# Fitting an antibody Fv to a KTSC domain-containing protein

The surface this antibody covers runs across several strands, their neighboring loops and a helical stretch, and it is dotted with arginines. It belongs to a KTSC domain-containing protein from Betaproteobacteria.

Target: MEQRPLRGGTLRAGAYDAREQRLELTFTDHSVRVFKGVPHEVWQRLLSAANPGAYFDDRIADEYPSQRGSPRASADARAKLDDLFGGPAAGED

Starting binder: VH: QVQLVQSGAEVKKPGASVKVSCKASGYTFTDHYIQWVRQAPGQGLEWMGEIYPEDGEAEYTENFKDRVTMTRDTSTSTVYMELSSLRSEDTAVYYCARESIFVSQPGAFDVWGQGTLVTVSS VL: DIQMTQSPSSLSASVGDRVTITCGASENIDDYLNWYQQKPGKAPKLLIYGADNLEDGVPSRFSGSGSGTDFTLTISSLQPEDFATYYCQNTRGDVTTFGQGTKVEIK

The two are predicted to dock like this:
């Protein structure tokens, strides 16, 4: 799982799990949203976009199934990934 | 190791300004918001605002927006908080803190500076 | 702004005691709630995030629970190094707010 800061529009941070094609985003109000079925290439384009907020609005917000997340749900998802790989993934780039 | 080191204690007169520095080390300075929190003697924590070091954009709470300016210098990995028009009730310890980039920790302050005492007296 | 109210304001306890501190939010914050420990003369230290997840390096005697408006920090067996002031933090919304603190003192 990859953790990255994001800037632009309402975006603040993101985490991406390539195996699950799961994208988690944090917004300027600290809310968490989860997007499913997000290809790795879309994540990479979000990271490299000149305006990540515009890219999110145009290519992600309404293009993938999404649901409300939470800090607890994100922590649980991170913990399950750590168990599969036998170690903590926290803070890695 | 991740560390925030703040400038030393200051004594000021009412009406003056103070500029507190916060030097970051051990991580990518531009990746994390830096928060400013103050604590008056014997009191709780009061959030003042934040700055994003990559672009220098800052947001301030209503109580401070007319008197506070936050800036940064990416070449020295340092954030500054300047508070103007000081009053005796501004006497407090001022903390900088790093915000986590983990989506599981939205708004969490995972590393704190040691604090800077600012005393405002006539 | 969301008001965070801690209870009690202070308590006295002995080493080995079970200590419970509560934090109430003025409106629903789901689990956007963190806990901090502050020892005298020191900066706060993050203990718990997302209401019930321990920060790395925090002893397992600390635990958090709750969601919505009512949250609890528990220390299962108080140690000498746990005498401190504890703060909850709301992170739901643009403005973050702290509880007024709970001071845990030696009895």
């Amino acid at each position: 799982m990859e953790q990255r800061p994001l800037r632009g529009g309402t975006l603040r941070a993101g985490a991406y799990d390539a195996r699950e094609q799961r994208l988690e985003l944090t917004f300027t109000d600290h809310s968490v949203r989860v997007f499913k079925g997000v290809p790795h290439e879309v994540w990479q384009r979000l990271l490299s976009a000149a305006n990540p907020g515009a890219y999110f609005d145009d290519r992600i917000a309404d293009e993938y199934p999404s649901q409300r997340g939470s800090p607890r749900a994100s922590a649980d998802a991170r913990a399950k990934l750590d168990d599969l790989f036998g170690g903590p993934a926290a803070g890695e780039d | 190791q991740v560390q925030l080191v703040q400038s030393g204690a200051e004594v000021k007169k009412p009406g003056a300004s103070v500029k507190v520095s916060c030097k970051a080390s051990g991580y990518t300075f531009t990746d994390h918001y830096i928060q400013w929190v103050r604590q008056a003697p014997g009191q709780g924590l009061e959030w003042m605002g934040e700055i994003y070091p990559e672009d220098g954009e800052a947001e301030y709470t209503e109580n401070f927006k007319d008197r506070v300016t936050m800036t940064r210098d990416t070449s020295t990995s340092t954030v500054y908080m300047e508070l103007s028009s000081l009053r005796s009730e501004d006497t407090a310890v001022y903390y900088c803190a790093r915000e986590s980039i983990f989506v599981s920790q939205p708004g969490a302050f995972d590393v704190w500076g040691q604090g800077t005492l600012v005393t405002v007296s006539s | 702004d969301i008001q965070m109210t801690q209870s009690p304001s202070s308590l006295s306890a002995s080493v080995g005691d079970r200590v419970t501190i509560t934090c109430g939010a003025s409106e629903n914050i789901d689990d956007y709630l963190n806990w901090y420990q502050q020892k005298p003369g020191k900066a706060p230290k993050l203990l718990i995030y997302g209401a019930d997840n321990l920060e790395d390096g925090v002893p397992s005697r600390f635990s958090g629970s709750g969601s919505g408006t009512d949250f609890t920090l528990t220390i299962s067996s108080l140690q000498p190094e746990d005498f401190a002031t504890y703060y909850c933090q709301n992170t739901r919304g643009d403005v973050t707010t702290f509880g007024q603190g709970t001071k845990v003192e030696i009895k």

All structures here are computed, and each outcome is inferred from those models without measurement. Numbering runs sequentially along each chain, so it can differ from standard antibody schemes. Binder residues are marked VH or VL.

At the start, VH CDR-H3 reaches across the target's strands to its helix. VH E50 and E99 pair with target R12, while the VL loops meet target D29 to V32 and the region around R72.

## Round 1: VH V103T

Does V103T, in CDR-H3, leave predicted binding better or worse than the starting design?

Result: Better. Valine rests against target A13, G14, A15, E24 and V32. Threonine keeps the backbone hydrogen bond to target Q3, trades A13 and V32 for T26, and hydrogen-bonds to E24. A similarly sized side chain with a hydroxyl probably suits that carboxylate. This becomes the running best.

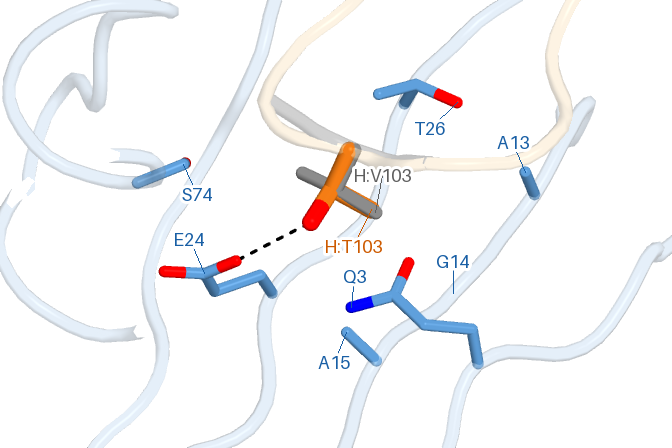
VH V103T near target Q3, G14, A15 and E24, with the old side chain gray, the new one orange and the target blue. These views use one predicted model apiece and draw its polar contacts as dashes; the text follows the consensus of the predictions, so the two can differ.

## Round 2: VH D31S, Y33K and Q35N

Is this CDR-H1 variant predicted to gain or lose affinity?

Result: It loses heavily, and no reliable bound arrangement emerges. In the running best, VH D31 touches target P5, VH Y33 hydrogen-bonds to target R7 and lies against R12, and VH Q35 grazes R12. Lysine among arginines may be repelled, but its effect is not isolated.

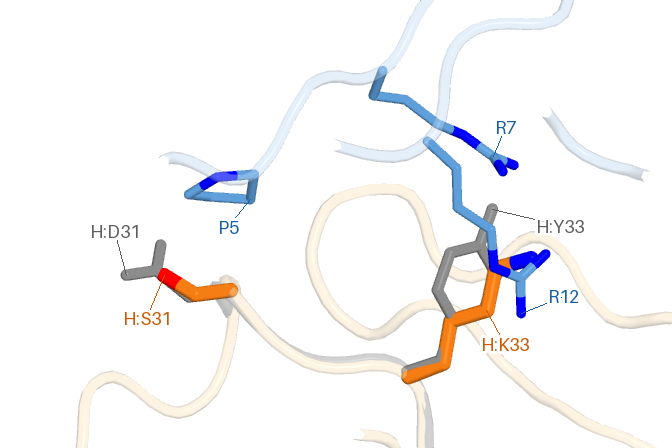
VH Y33K and D31S, laid onto the earlier pose, near target P5, R7 and R12.

## Round 3: VH T103L

Any predicted binding penalty from T103L?

Result: Yes, a large one, with no dependable placement on the target. Leucine lacks the hydroxyl that threonine offers target E24, and its extra bulk may fit poorly against G14 and A15.

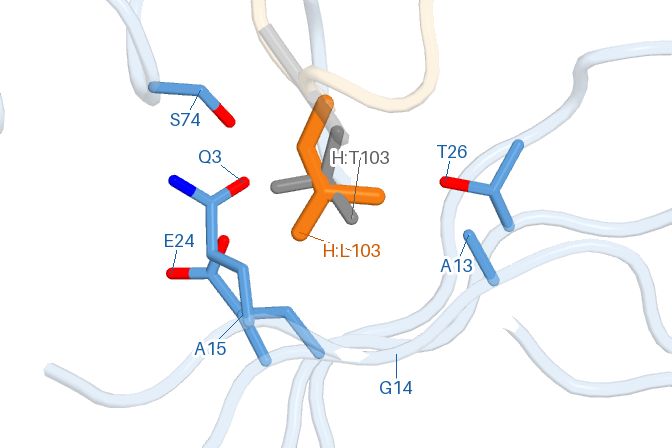
VH T103L near target Q3, G14, A15 and E24.

## Round 4: VL G50V

With G50V in CDR-L2, is binding expected to be better or worse than the running best?

Result: Far worse. Glycine just skims target P71 and R72, whereas valine presses against both. Hydrogen bonds disappear between VL D31 and the target R72 backbone, and between VH S104 and target R78. The added side chain may push the partners out of register.

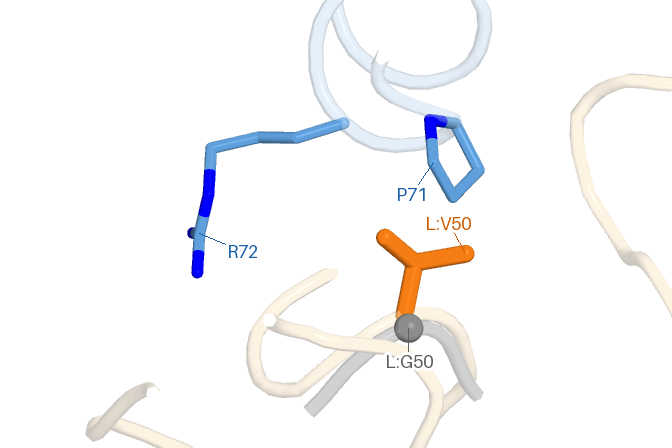
VL G50V beside target P71 and R72.

## Round 5: VH Y33F and T103V

Does modelled affinity rise or fall with Y33F and T103V?

Result: It falls steeply. Phenylalanine still lies against target R12 but loses tyrosine's hydrogen bond to R7. Valine touches more of the target's strands but loses the bond to E24. Round 1 implicates valine; the share owed to Y33F is unknown.

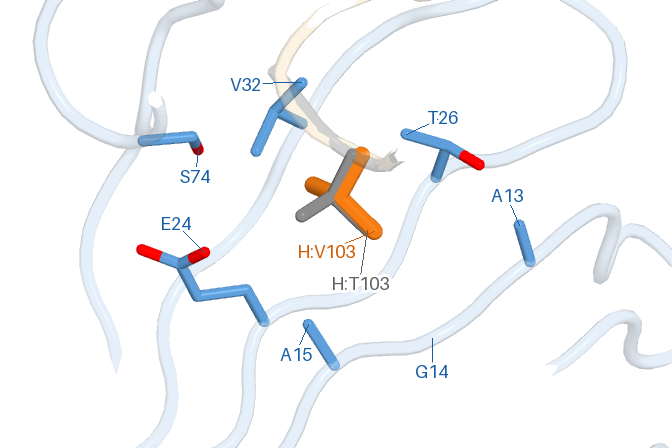
VH T103V among target A13, G14, A15, E24, T26 and V32.

## Round 6: VH Y52R and VL Y32P

Do these replacements carry a predicted binding cost?

Result: Yes, a heavy one. VH Y52 leans on target R7, and arginine there brings like charges together, although VH E54 gains a salt bridge to R7. VL Y32 covers target S31, V32 and P71 and hydrogen-bonds to the V32 backbone, while proline only brushes P71. Either change could be responsible.

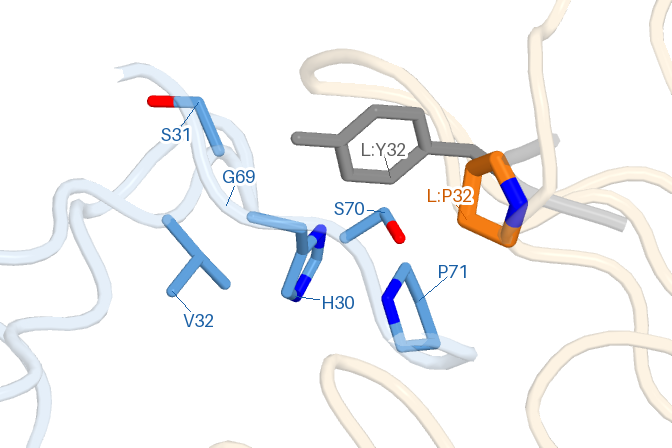
VL Y32P near target S31, V32 and P71.

## Round 7: VL N53L and T91P

Do N53L and T91P leave modelled binding better or worse than the running best?

Result: Better. In CDR-L2, asparagine hardly reaches target R72 and A75, while leucine settles against P71 and R72, plausibly using their nonpolar carbons. In CDR-L3, proline retains threonine's backbone hydrogen bond to target H30 and may stiffen the loop. Nearby, VL Y32 gains a bond to the target G69 backbone and VL D31 loses one to target S70. Credit cannot be divided, and both replacements carry forward.

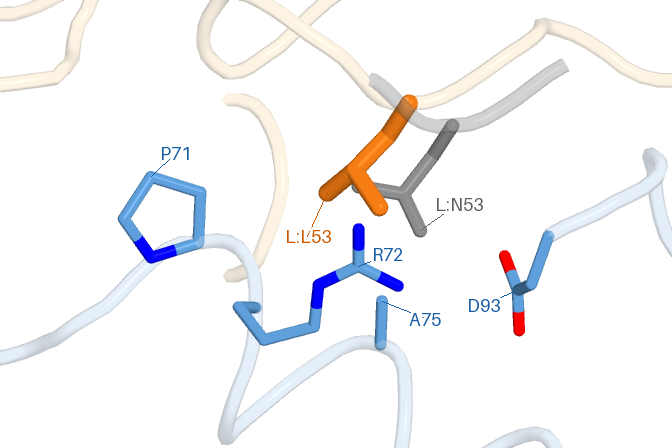
VL N53L near target P71, R72 and A75.

## Round 8: VH T103V, VH S104V and VL G50W

Should we expect this variant to gain or lose affinity?

Result: A large loss is predicted. VH V103 again gives up the bond to target E24, and VH V104 touches target S74 but not A75, where serine reaches both. VL W50 spreads over target V32 and G69 to P71, while VL Y32 loses its G69 and P71 contacts. Crowding is plausible, though the replacements act together.

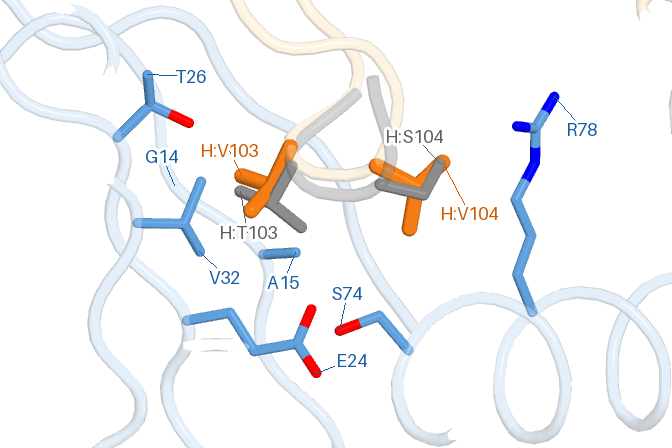
VH T103V and S104V near target E24, V32 and S74.

## Round 9: VH Y33W, VH S104G and VL D30E

Any computed binding penalty from this trio?

Result: None; it is a bonus. Tyrosine by now touches only target R12, while tryptophan spans R7 and R12, its broad ring a reasonable partner for arginines. Glycine withdraws from target S74 and A75, and VH F102 shifts onto them from target Q3. Glutamate keeps aspartate's salt bridge to target R68 and also lies along that side chain. None is tested alone, and all three join the running best.

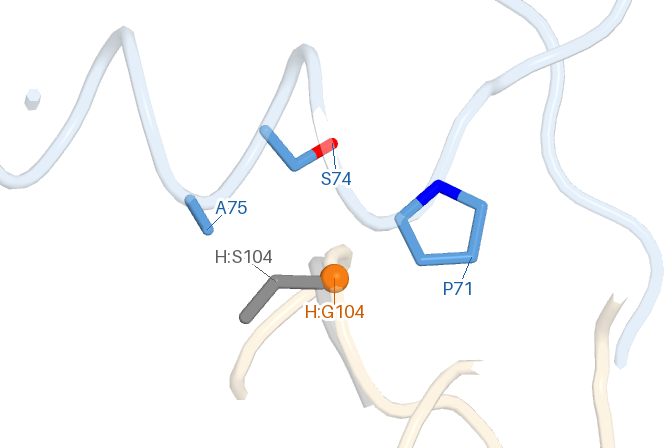
VH S104G near target P71, S74 and A75.

## Round 10: VH F102S, T103K and P106Y

Is predicted binding better or worse with these CDR-H3 replacements?

Result: Much worse, with no convincing complex. In the running best, VH F102 covers target S74, A75 and R78, VH T103 bonds to target E24, and VH P106 sits against target H30 and V32. Changing all three probably spoils the loop's fit, even though lysine could in principle pair with E24.

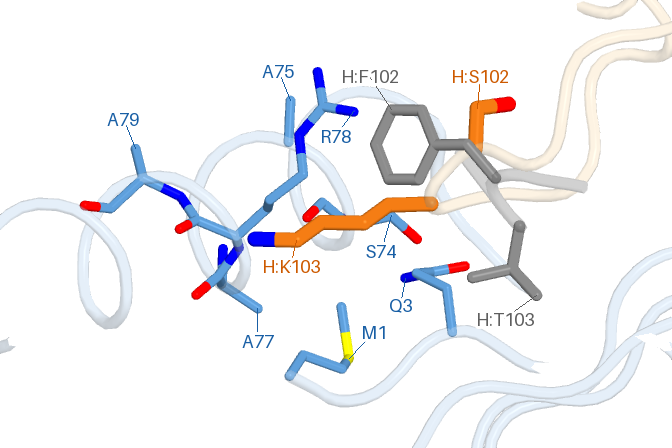
VH T103K and F102S, laid onto the earlier pose, near target Q3, S74, A75 and R78.

## Round 11: VL G50S

Does G50S gain or lose affinity in the prediction?

Result: It loses a great deal. Serine makes fuller contact with target P71 than glycine does, but VL D31 leaves P71 and VH F102 leaves target S74 and A75. New polar contacts elsewhere do not compensate. With serine and valine each unfavorable alone, this position seems to need glycine's small size or backbone freedom.

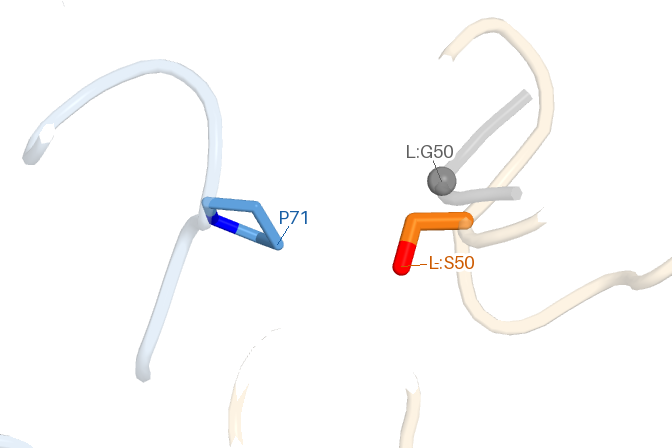
VL G50S beside target P71.

## Round 12: VH Q35S and T103L

Is there a modelled binding penalty for Q35S with T103L?

Result: Yes, a clear one. Serine loses glutamine's faint contact with target R12. Leucine extends to target A13, L25 and T26 but forfeits the hydrogen bonds to Q3 and E24, and VH I101 slips off target R4 and P5. The contacts do not explain why this is milder than leucine alone in round 3.

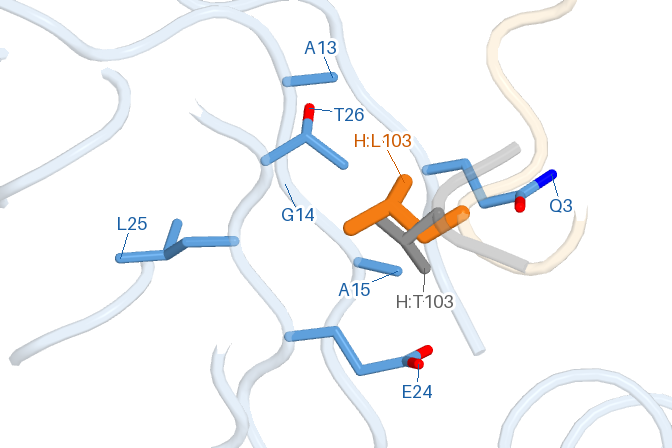
VH T103L near target Q3, A13, E24, L25 and T26.

## Round 13: VH F102V

Does F102V leave computed binding better or worse than the running best?

Result: Worse. Phenylalanine lies across target S74, A75 and R78, whereas valine only grazes Q3 and R78. VL Y49 gains a hydrogen bond to target R78, but VL R92 loses target H30 and S31. Valine appears too short to cover the helix.

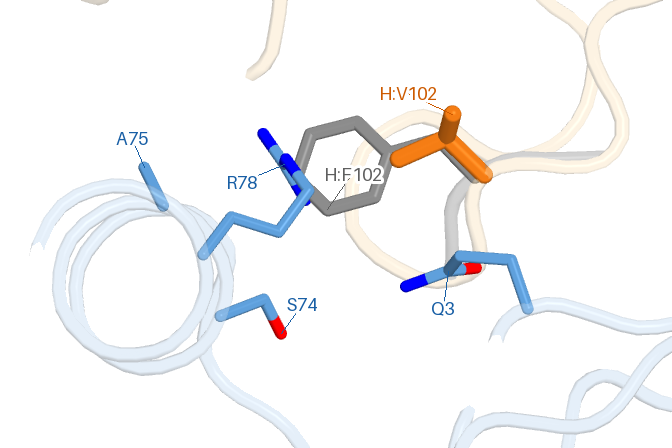
VH F102V near target Q3, S74, A75 and R78.

## Round 14: VH E50I, D55L and P106G

Is affinity predicted to go up or down for this variant?

Result: Far down, and the binder finds no trustworthy position. The replacements remove the acids that pair with target R12 (VH E50) and R7 (VH D55), along with the proline ring against target H30 and V32. Lost charge pairing and a looser CDR-H3 could both contribute.

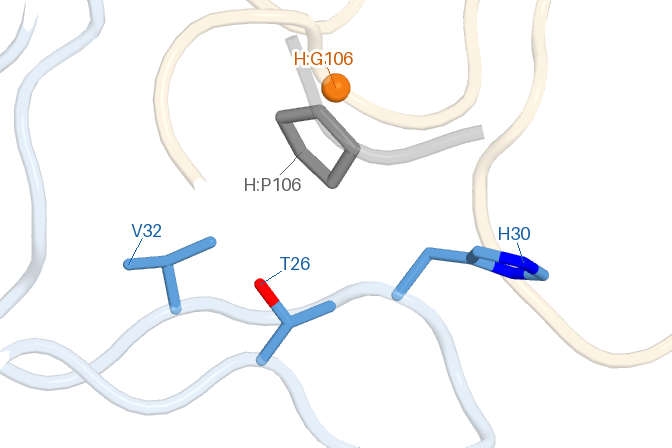
VH P106G, laid onto the earlier pose, near target T26, H30 and V32.

## Round 15: VL D52I

Any predicted penalty from D52I in CDR-L2?

Result: None to speak of, and no bonus either. Aspartate forms a salt bridge with target R72, which isoleucine scarcely reaches. That pairing seems to add little, perhaps because water competes for both charges. The running best keeps aspartate.

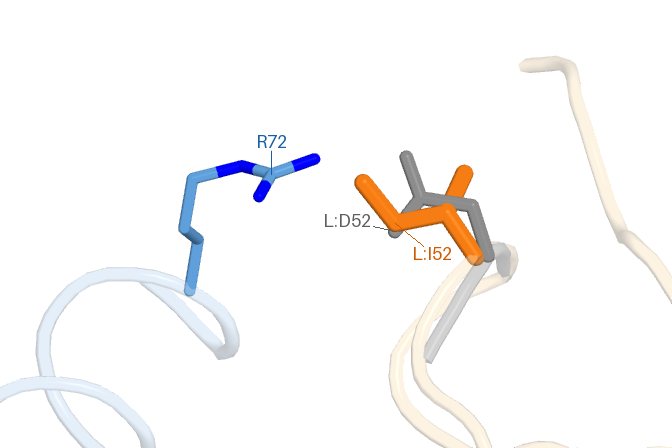
VL D52I beside target R72.

## Round 16: VH T103F, VL Y32N and VL R92A

Do these replacements make expected binding better or worse?

Result: Far worse, with no credible docked structure. Phenylalanine puts bulk where VH T103 bonds to target E24. Asparagine removes the VL Y32 ring, which meets target P71 and presents a hydroxyl near G69. Alanine shortens VL R92, which lies along target H30 and S31. The blame cannot be apportioned.

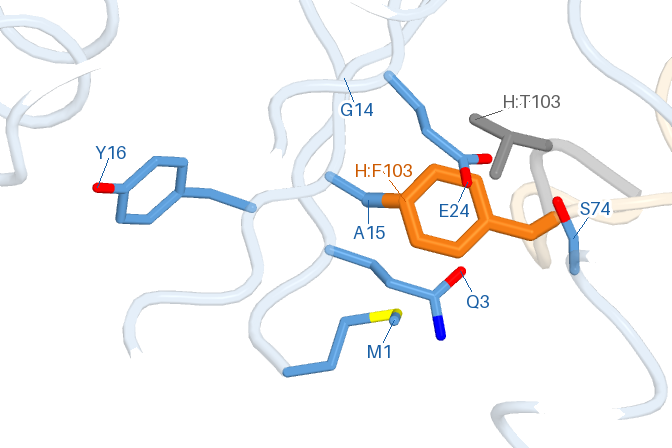
VH T103F near target Q3, G14, A15 and E24.

## Round 17: VH T103V, VL E30D and VL L53S

Does this variant gain or lose modelled affinity?

Result: It loses sharply. Valine drops the hydrogen bond to target E24, aspartate touches target R68 without glutamate's salt bridge, and serine gives up leucine's hold on target P71 and R72. VH F102 also leaves the target helix. Several small losses probably add up.

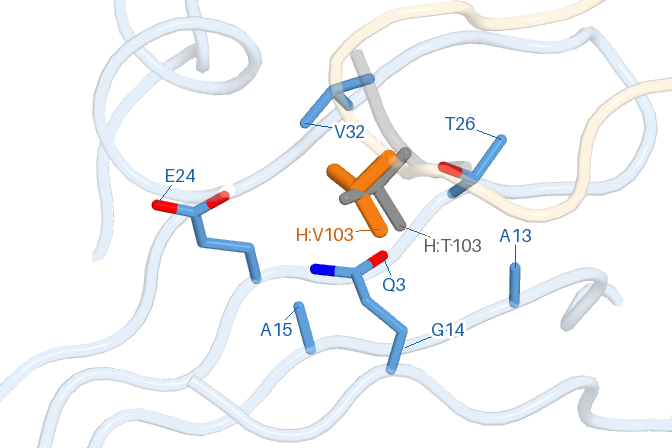
VH T103V near target A13, G14, A15, E24 and V32.

## What this target wants from a binder

The overall best is the round 9 design, predicted to bind far better than the start and with a confidently modelled interface. It carries VH Y33W, V103T and S104G, and VL D30E, N53L and T91P.

Final binder: VH: QVQLVQSGAEVKKPGASVKVSCKASGYTFTDHWIQWVRQAPGQGLEWMGEIYPEDGEAEYTENFKDRVTMTRDTSTSTVYMELSSLRSEDTAVYYCARESIFTGQPGAFDVWGQGTLVTVSS VL: DIQMTQSPSSLSASVGDRVTITCGASENIEDYLNWYQQKPGKAPKLLIYGADLLEDGVPSRFSGSGSGTDFTLTISSLQPEDFATYYCQNPRGDVTTFGQGTKVEIK

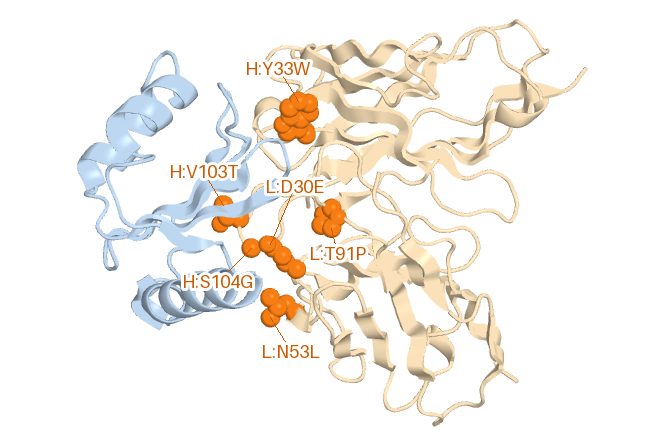
The final complex, with the target pale blue, the binder pale orange and side chains that differ from the start as orange spheres.

The predictions most directly favor threonine at VH 103 to hydrogen-bond with target E24, a large ring at VH 102 against the target helix, and glycine at VL 50 beside target P71.

With less certainty, since the evidence comes from combined replacements, they favor aromatics at VH 33 and 52 and acids at VH 50 and 55 around target R7 and R12, where VH E99 also pairs. The same holds for glutamate at VL 30 facing target R68, tyrosine at VL 32 and leucine at VL 53 around target P71, and prolines at VH 106 and VL 91 near target H30. The salt bridge from VL 52 appears dispensable.

The predictions argue against a side chain at VL 50, a nonpolar or bulky residue at VH 103, a small one at VH 102 and, tentatively, positive charge near target R7 and R12. Extra contact is a poor trade when it displaces the interactions around it.